Substitutions in a helical minibinder against a bacterial SCP2 domain-containing protein

The target, a bacterial SCP2 domain-containing protein, had the sequence MRVAVFPSDEWLRIYRDRINGSHEYREAALQWEGGIAFVFEAEPNKGVPDDLWAWMDLWHGECRDAHMIEPDGGAAAPYVIRAPYTRWKDVLHGDLDPVKGMMQGKLKLQGDLPTIIRYVRAANELVHLTMTVPTEFLDEAYAR

The starting minibinder had the sequence QLSSEYYSADDAAAILAAMLSDGGGGARPLRRFRRRWRRARRRRQPSPRDRLQDDLLDELLDDAVEIVERQEQ

Folding the sequences together gives this model.
């Protein structure tokens, strides 16, 4: 089984497949409309010298597209969520709930927080699905 | 009483977000809303599918109260 580096195009391709195979996500997100841009803010000492951007086209219980994008390429997305790379790592480890993180300001949201809270079940499933992707973290590859 | 039967998950999410964004009146209104939500939830007896959504919102309500209480300190 081949691991994919988080974050990367390959990681997002696998993640998209996991999302699209989840009945739980489809039910929880059936009415969701709006793509999300994710910003993994730079941490040069962790092998992330510049901000990295990812796009996920989430629509009516499906992920129609998911890939890395150019910096600022998703700035006009309905939802933009920013945090340092290691904070995203905490999310993927289950150490930081992303909706709680947004309420605390640990994840910086541009977009409609009330709508995200309405879809907390979908958000929970998205986090669980990240744990199903065979993953090597960028900072761990860097440290080796 | 009627409000306890009409509190949907969508209503709760909107109320919670509004209370957080407006800084509205400190933690007491949130604690009052949390109590009303929990009472309404018990009376609705949600389906198994809806129970996960309700559990997650209940956790977010506790988180929100904690956040606002710490800001008041």
């Amino acid at each position: 089984m081949r691991v994919a580096v988080f974050p990367s195009d390959e990681w997002l391709r696998i993640y998209r497949d996991r999302i699209n195979g989840s009945h739980e996500y489809r039910e929880a997100a059936l009415q969701w409309e709006g793509g999300i841009a994710f910003v993994f803010e730079a941490e040069p000492n962790k092998g992330v010298p510049d901000d990295l951007w990812a796009w996920m086209d989430l629509w009516h219980g499906e992920c129609r597209d998911a890939h890395m994008i150019e910096p600022d390429g998703g700035a006009a997305a309905p939802y933009v969520i920013r945090a340092p790379y290691t904070r995203w790592k905490d999310v993927l480890h289950g150490d930081l709930d992303p909706v709680k993180g947004m309420m605390q300001g640990k994840l910086k949201l541009q977009g409609d927080l009330p709508t995200i809270i309405r879809y907390v079940r979908a958000a929970n499933e998205l986090v669980h699905l990240t744990m199903t992707v065979p993953t090597e973290f960028l900072d761990e590859a860097y440290a080796r | 009483q009627l409000s306890s039967e009409y509190y949907s998950a969508d209503d709760a999410a909107a109320i919670l977000a509004a209370m957080l964004s407006d800084g509205g009146g400190g933690a007491r209104p949130l604690r009052r809303f949390r109590r009303r939500w929990r009472r309404a939830r018990r009376r609705r007896q949600p389906s198994p599918r809806d129970r996960l959504q309700d559990d997650l919102l209940d956790e977010l309500l506790d988180d929100a109260v904690e956040i606002v209480e710490r800001q008041e300190q």

The binder's first and third helices lay against a largely helical site, where the target's nonpolar Val99, Met103, Pro114, Ile117 and Val120 were bordered by its basic Lys100, Arg118 and Arg121. All structures and changes in binding were computed, not measured. Each variant was made from, and compared with, the running best, initially the starting binder.

The first variant changed alanine 13 to valine, leucine 57 to valine and leucine 60 to glutamate. Ala13 touched target Ile117 and Arg118, Leu57 grazed target Ile117 and Val120, and Leu60 met target Val99, Met103 and Val120. Predicted binding was far worse, with no reliable pose. Burying a charge among nonpolar residues was a plausible cause.

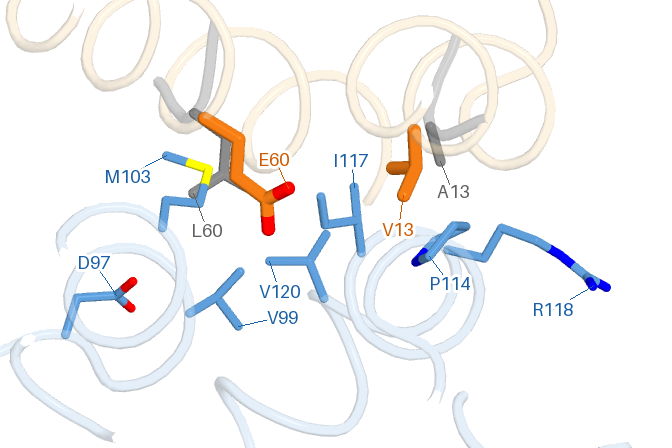
Leucine 60 to glutamate and alanine 13 to valine on the earlier pose near target Met103 and Ile117, with old side chains gray, new ones orange and target residues blue. These views use one predicted model apiece and draw its polar contacts as dashes; the text counts only contacts that most of the models share.

Arginine 49 to isoleucine, glutamine 53 to leucine and alanine 64 to leucine followed. Arg49 paired with target Glu27, Gln53 hydrogen-bonded to the target backbone at Arg118 and Arg121, and Ala64 brushed target Met103. These likely made a looser binder. Its placement was uncertain, but neither new side chain at 49 or 53 could keep those polar bonds.

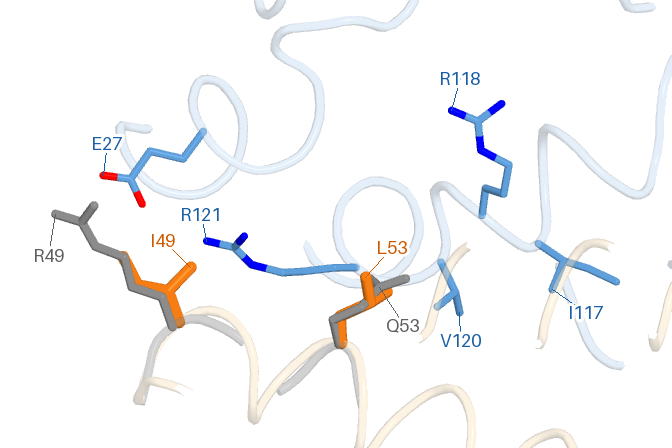
Glutamine 53 to leucine and arginine 49 to isoleucine on the earlier pose, with target Glu27 and Arg121.

Next came alanine 17 to valine, leucine 20 to glutamate and leucine 60 to phenylalanine. Ala17 rested against target Pro114, and both leucines against target Met103. Computed binding was far inferior, and no dependable pose emerged. Added charge or bulk may have disrupted this nonpolar patch.

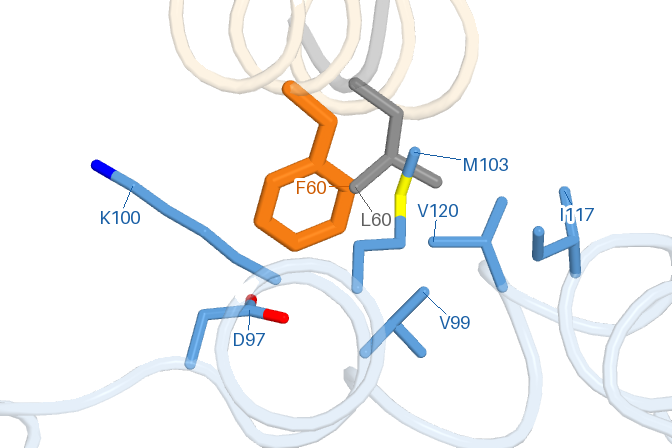
Leucine 60 to phenylalanine near target Val99, Met103 and Val120.

Alanine 17 to leucine, arginine 49 to glutamate and isoleucine 67 to phenylalanine altered contacts with target Pro114, Glu27 and the Met103–Gln104 pair, respectively. This binder greatly underperformed in prediction and could not be placed reliably. Crowding or charge repulsion could have been responsible.

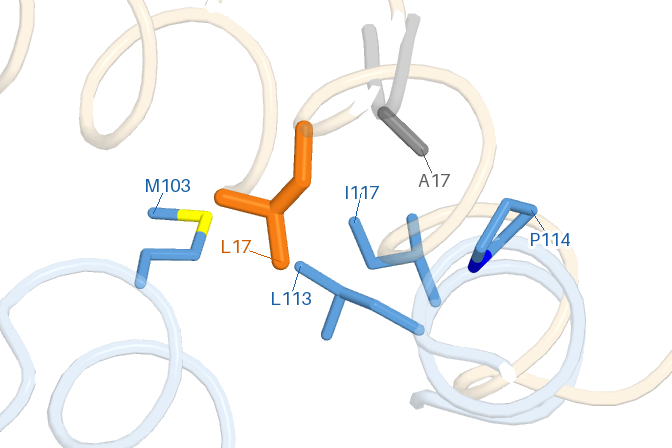
Alanine 17 to leucine on the earlier pose, near target Pro114.

Alanine 17 to phenylalanine and arginine 49 to lysine revisited those positions, alongside leucine 56 to tryptophan, where Leu56 met target Val120, Arg121 and Asn124. The variant was expected to lose much affinity, and its pose was unresolved. Lysine kept the charge, so suspicion fell on the large rings.

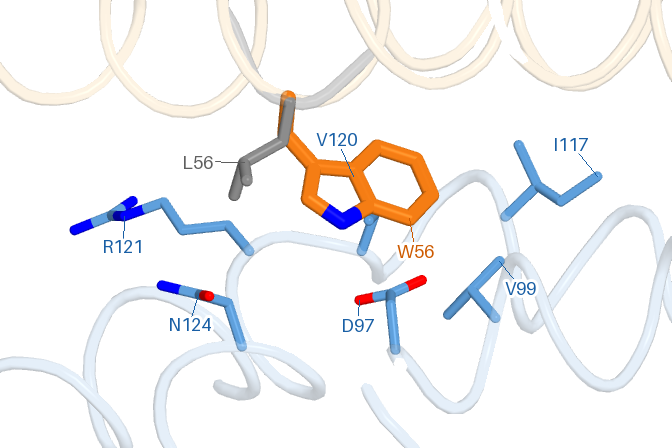
Leucine 56 to tryptophan on the earlier pose, near target Val120, Arg121 and Asn124.

Serine 8 to threonine and serine 21 to alanine, both lacking steady target contacts, accompanied aspartate 63 to isoleucine, where Asp63 formed a salt bridge with target Lys100. Predicted binding was greatly improved, and this became the running best. Ala21 now touched target Pro114, while Ile63 lay against target Lys100, Met103 and Gln104. The pose shifted, bringing binder Asp10 from target Arg118 to a salt bridge with Arg121. The added nonpolar contact probably outweighed the lost charge pair, although no substitution was tested alone.

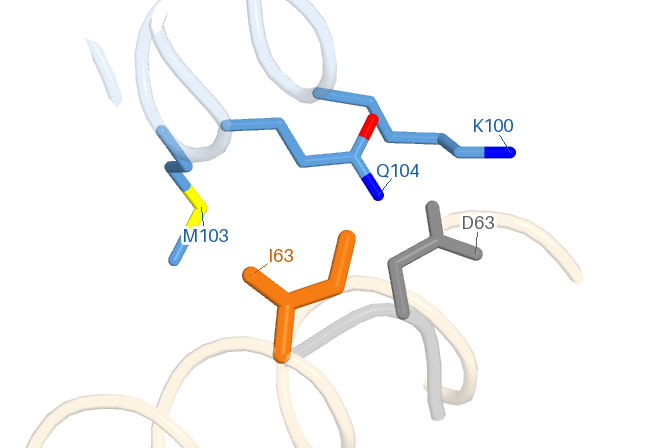
Aspartate 63 to isoleucine with target Lys100, Met103 and Gln104.

On this background came leucine 20 to glutamine, glutamine 53 to histidine and leucine 56 to tyrosine. Leu20 skimmed target Pro114 and Ile117, Gln53 now hydrogen-bonded to target Asn124, and Leu56 met target Asp97, Lys100 and Val120. The variant bound far worse in the model. Tyr56 gained a hydrogen bond to target Asp97, but His53 lacked the bond to target Asn124, and a shifted pose broke the binder's Asp10 salt bridge. The ring at 56 may have displaced the helices.

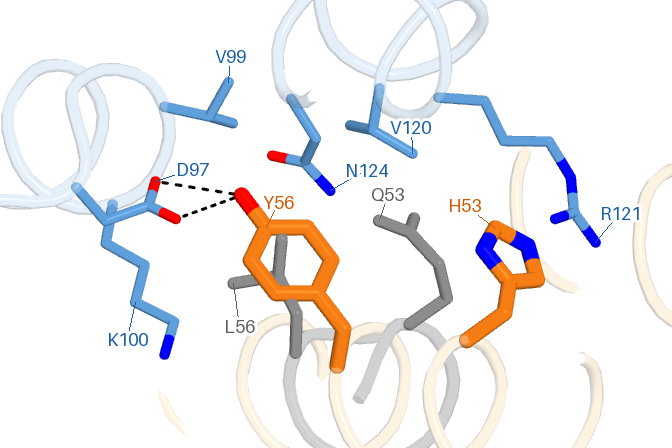
Leucine 56 to tyrosine and glutamine 53 to histidine near target Asp97, Arg121 and Asn124.

Alanine 13 to valine, alanine 21 to leucine and arginine 49 to asparagine replaced residues touching target Arg118, Pro114 and Glu24, respectively. The result was likely a far looser binder, without a trustworthy pose. The alanine sites may have lacked room, and asparagine could not keep Arg49's salt bridge.

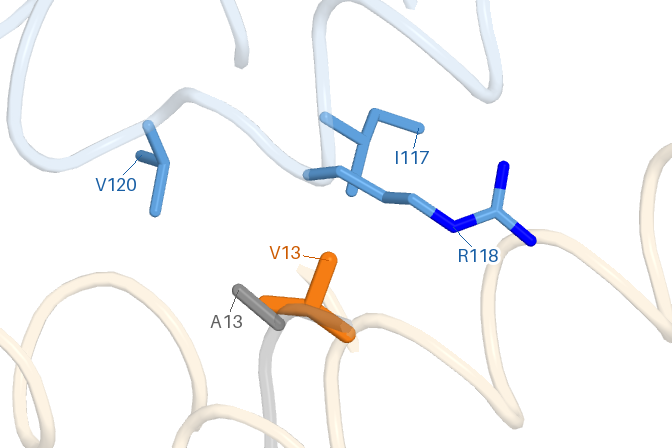
Alanine 13 to valine near target Ile117 and Arg118.

Arginine 28 to alanine, away from the interface, was combined with aspartate 50 to glutamate and glutamine 53 to phenylalanine. Asp50 grazed target Arg121, while Gln53 lay against it and bonded to target Asn124. Modelled binding was far inferior. In a different pose, both Glu50 and Phe53 met target Arg118, the former through a salt bridge, which apparently did not compensate for the rearrangement.

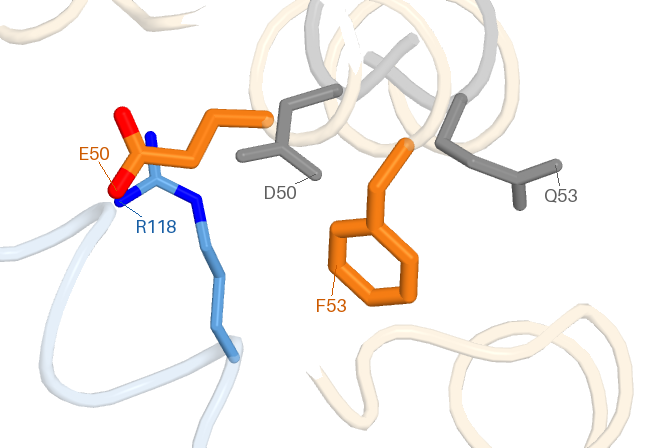
Glutamine 53 to phenylalanine and aspartate 50 to glutamate at target Arg118, with the old binder laid onto the new pose.

Alanine 13 to glycine removed a methyl group beside target Arg118, glutamate 59 to glutamine neutralized a salt-bridge partner of target Lys100, and isoleucine 63 to leucine reshaped the neighboring contact. This binder was predicted to underperform badly. Leu63 kept the same partners, Gln59 hydrogen-bonded to target Lys100, and Gly13 only skimmed the target. Weaker electrostatics and glycine's poor helix propensity were plausible causes.

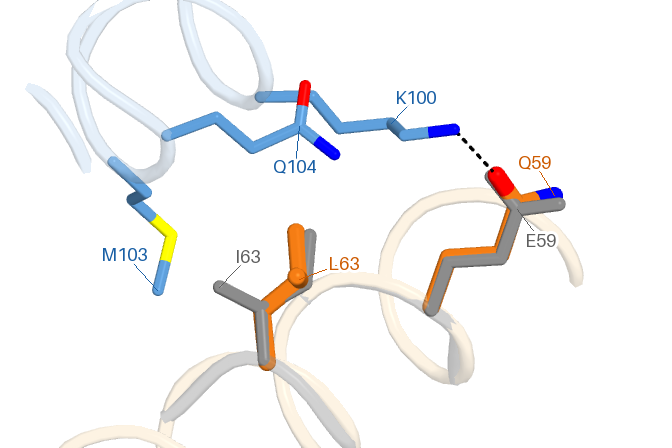
Isoleucine 63 to leucine and glutamate 59 to glutamine with target Lys100, Met103 and Gln104.

Alanine 13 to lysine, aspartate 50 to glycine and glutamate 59 to isoleucine changed residues facing target Arg118, Arg121 and Lys100, respectively. A large loss of affinity was predicted, with no settled pose. Removing acids and adding a base probably suited this positive surface poorly.

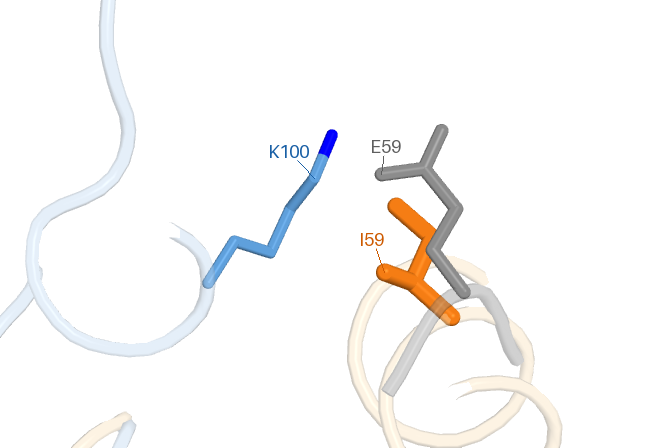
Glutamate 59 to isoleucine on the earlier pose, beside target Lys100.

Aspartate 10 to asparagine, alanine 17 to leucine and leucine 56 to methionine came next. Asp10 paired with target Arg121, Ala17 touched target Pro114 and Arg118, and Leu56 met target Asp97, Lys100 and Val120. Computed binding was severely impaired and the pose unclear. Lost charge or crowding at 17 might explain this.

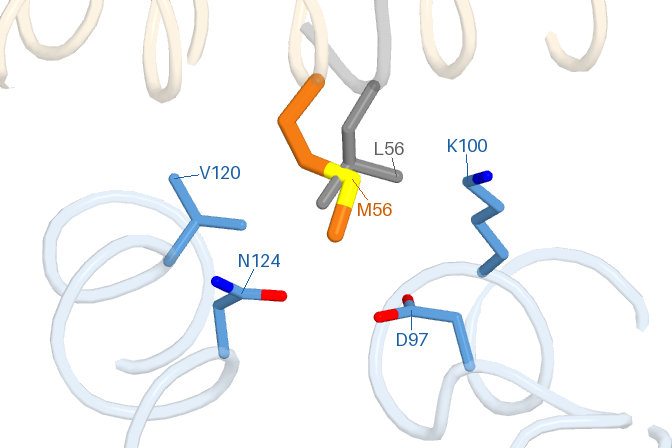
Leucine 56 to methionine near target Asp97, Lys100 and Val120.

Alanine 13 to aspartate, glutamine 53 to methionine and glutamate 59 to asparagine altered contacts with target Arg118, the Arg121–Asn124 pair and Lys100, respectively. Predicted binding was far worse, with no credible placement. Even an acid beside the target arginine may have fitted poorly at 13, and the salt bridge from 59 was forfeited.

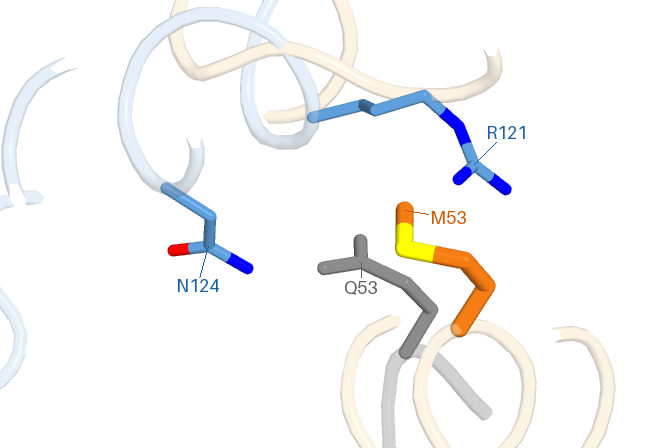
Glutamine 53 to methionine on the earlier pose, near target Arg121 and Asn124.

Tyrosine 6 to glutamine and glycine 26 to arginine, in loops without steady target contact, joined glutamine 53 to leucine, where Gln53 met target Arg121 and Asn124. These likely made a tighter binder, which became the running best. Leu53 lay against target Val120 and Arg121, and binder Asp50 gained a salt bridge to the latter, although binder Leu60 and Ile67 lost some contact. Nonpolar packing at 53 may have helped, but Leu53 had also appeared in a weaker variant, so its effect probably depended on the pose or accompanying substitutions.

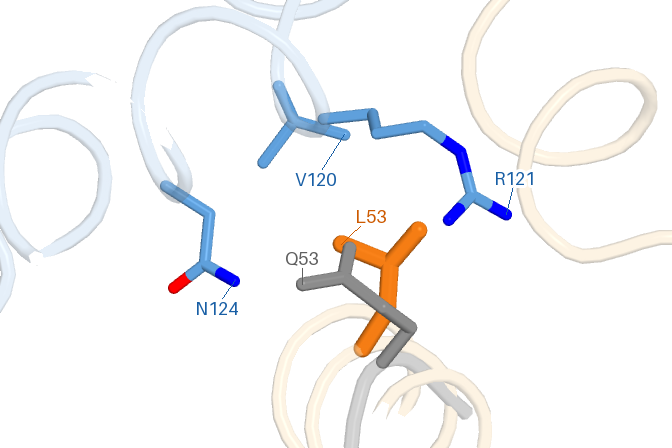
Glutamine 53 to leucine with target Val120, Arg121 and Asn124.

Aspartate 10 to glutamate, leucine 61 to isoleucine and isoleucine 67 to arginine followed. Asp10 paired with target Arg121, Leu61 had no steady contact, and Ile67 brushed target Met103. Computed binding was about the same, and the running best was retained. Glu10 kept the salt bridge and Arg67 merely grazed target Met103 and Leu113, suggesting that the important contacts were undisturbed.

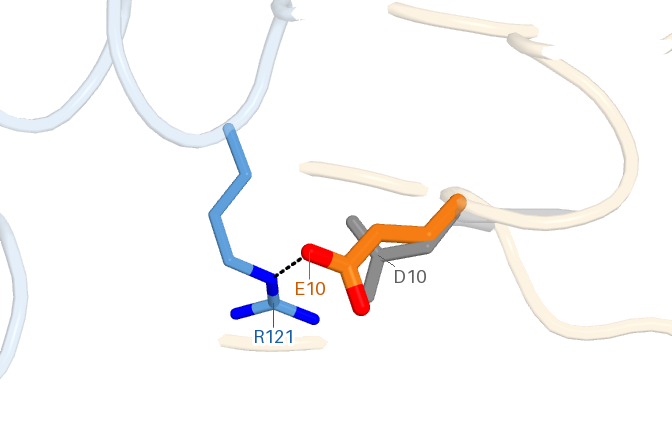
Aspartate 10 to glutamate beside target Arg121.

Alanine 14 to leucine, leucine 56 to isoleucine and glutamate 59 to methionine were then combined. Ala14 skimmed target Arg118, Leu56 met target Asp97, Lys100 and Val120, and Glu59 paired with that lysine. This binder fell far short in prediction, and its pose was undetermined. Altered branching at 56 or the missing salt bridge may have contributed.

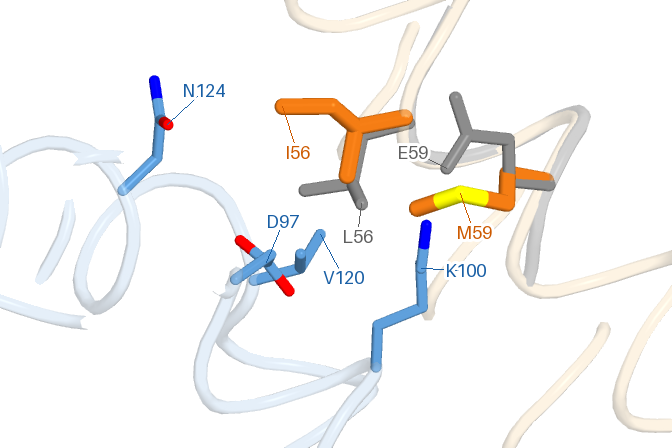
Leucine 56 to isoleucine and glutamate 59 to methionine on the earlier pose, near target Lys100 and Val120.

Alanine 13 to glutamine, leucine 20 to isoleucine and aspartate 50 to serine were also tried. Ala13 touched target Arg118, Leu20 grazed target Met103, Pro114 and Ile117, and Asp50 paired with target Arg121. The variant was expected to lose much affinity and had no reliable pose, perhaps through crowding at 13 and lost charge at 50.

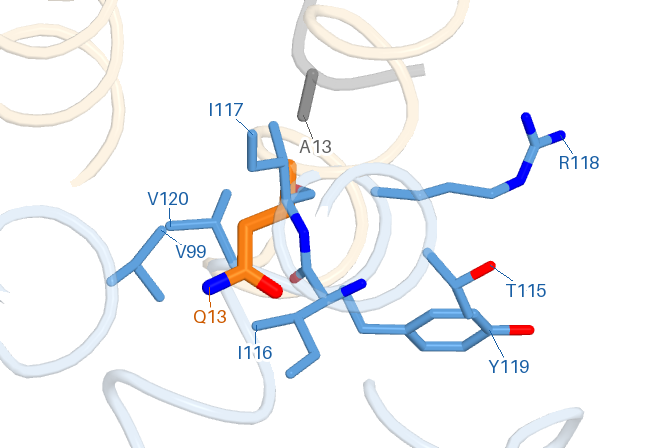
Alanine 13 to glutamine on the earlier pose, near target Ile117 and Arg118.

The best design overall, predicted to bind far better than the start through a confidently modelled interface, carried Gln6, Thr8, Ala21, Arg26, Leu53 and Ile63. Its sequence was QLSSEQYTADDAAAILAAMLADGGGRARPLRRFRRRWRRARRRRQPSPRDRLLDDLLDELLDIAVEIVERQEQ

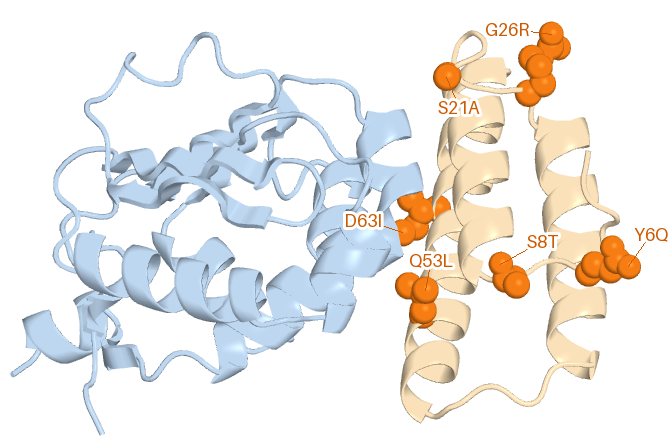
The final complex, with the target pale blue, the binder pale orange and side chains differing from the start as orange spheres.

The predictions favored a nonpolar center bordered by complementary charges. On the binder's third helix, Leu53, Leu56, Leu60 and Ile63 covered target Val99, Met103 and Val120 and the stems of Lys100 and Arg121. On the first, alanines at 13, 17 and 21 and Leu16 fitted against target Pro114, Ile117 and Arg118. Around these, the predictions favored acids at binder positions 10 and 50 for target Arg121, Glu59 for target Lys100, and Arg49 for target Glu24 and Glu125. They disfavored replacing those alanines, introducing aromatic rings at 53, 56 or 60, burying a charge at 60, and removing the bordering charges. Because substitutions always came in groups, these preferences remained inferences.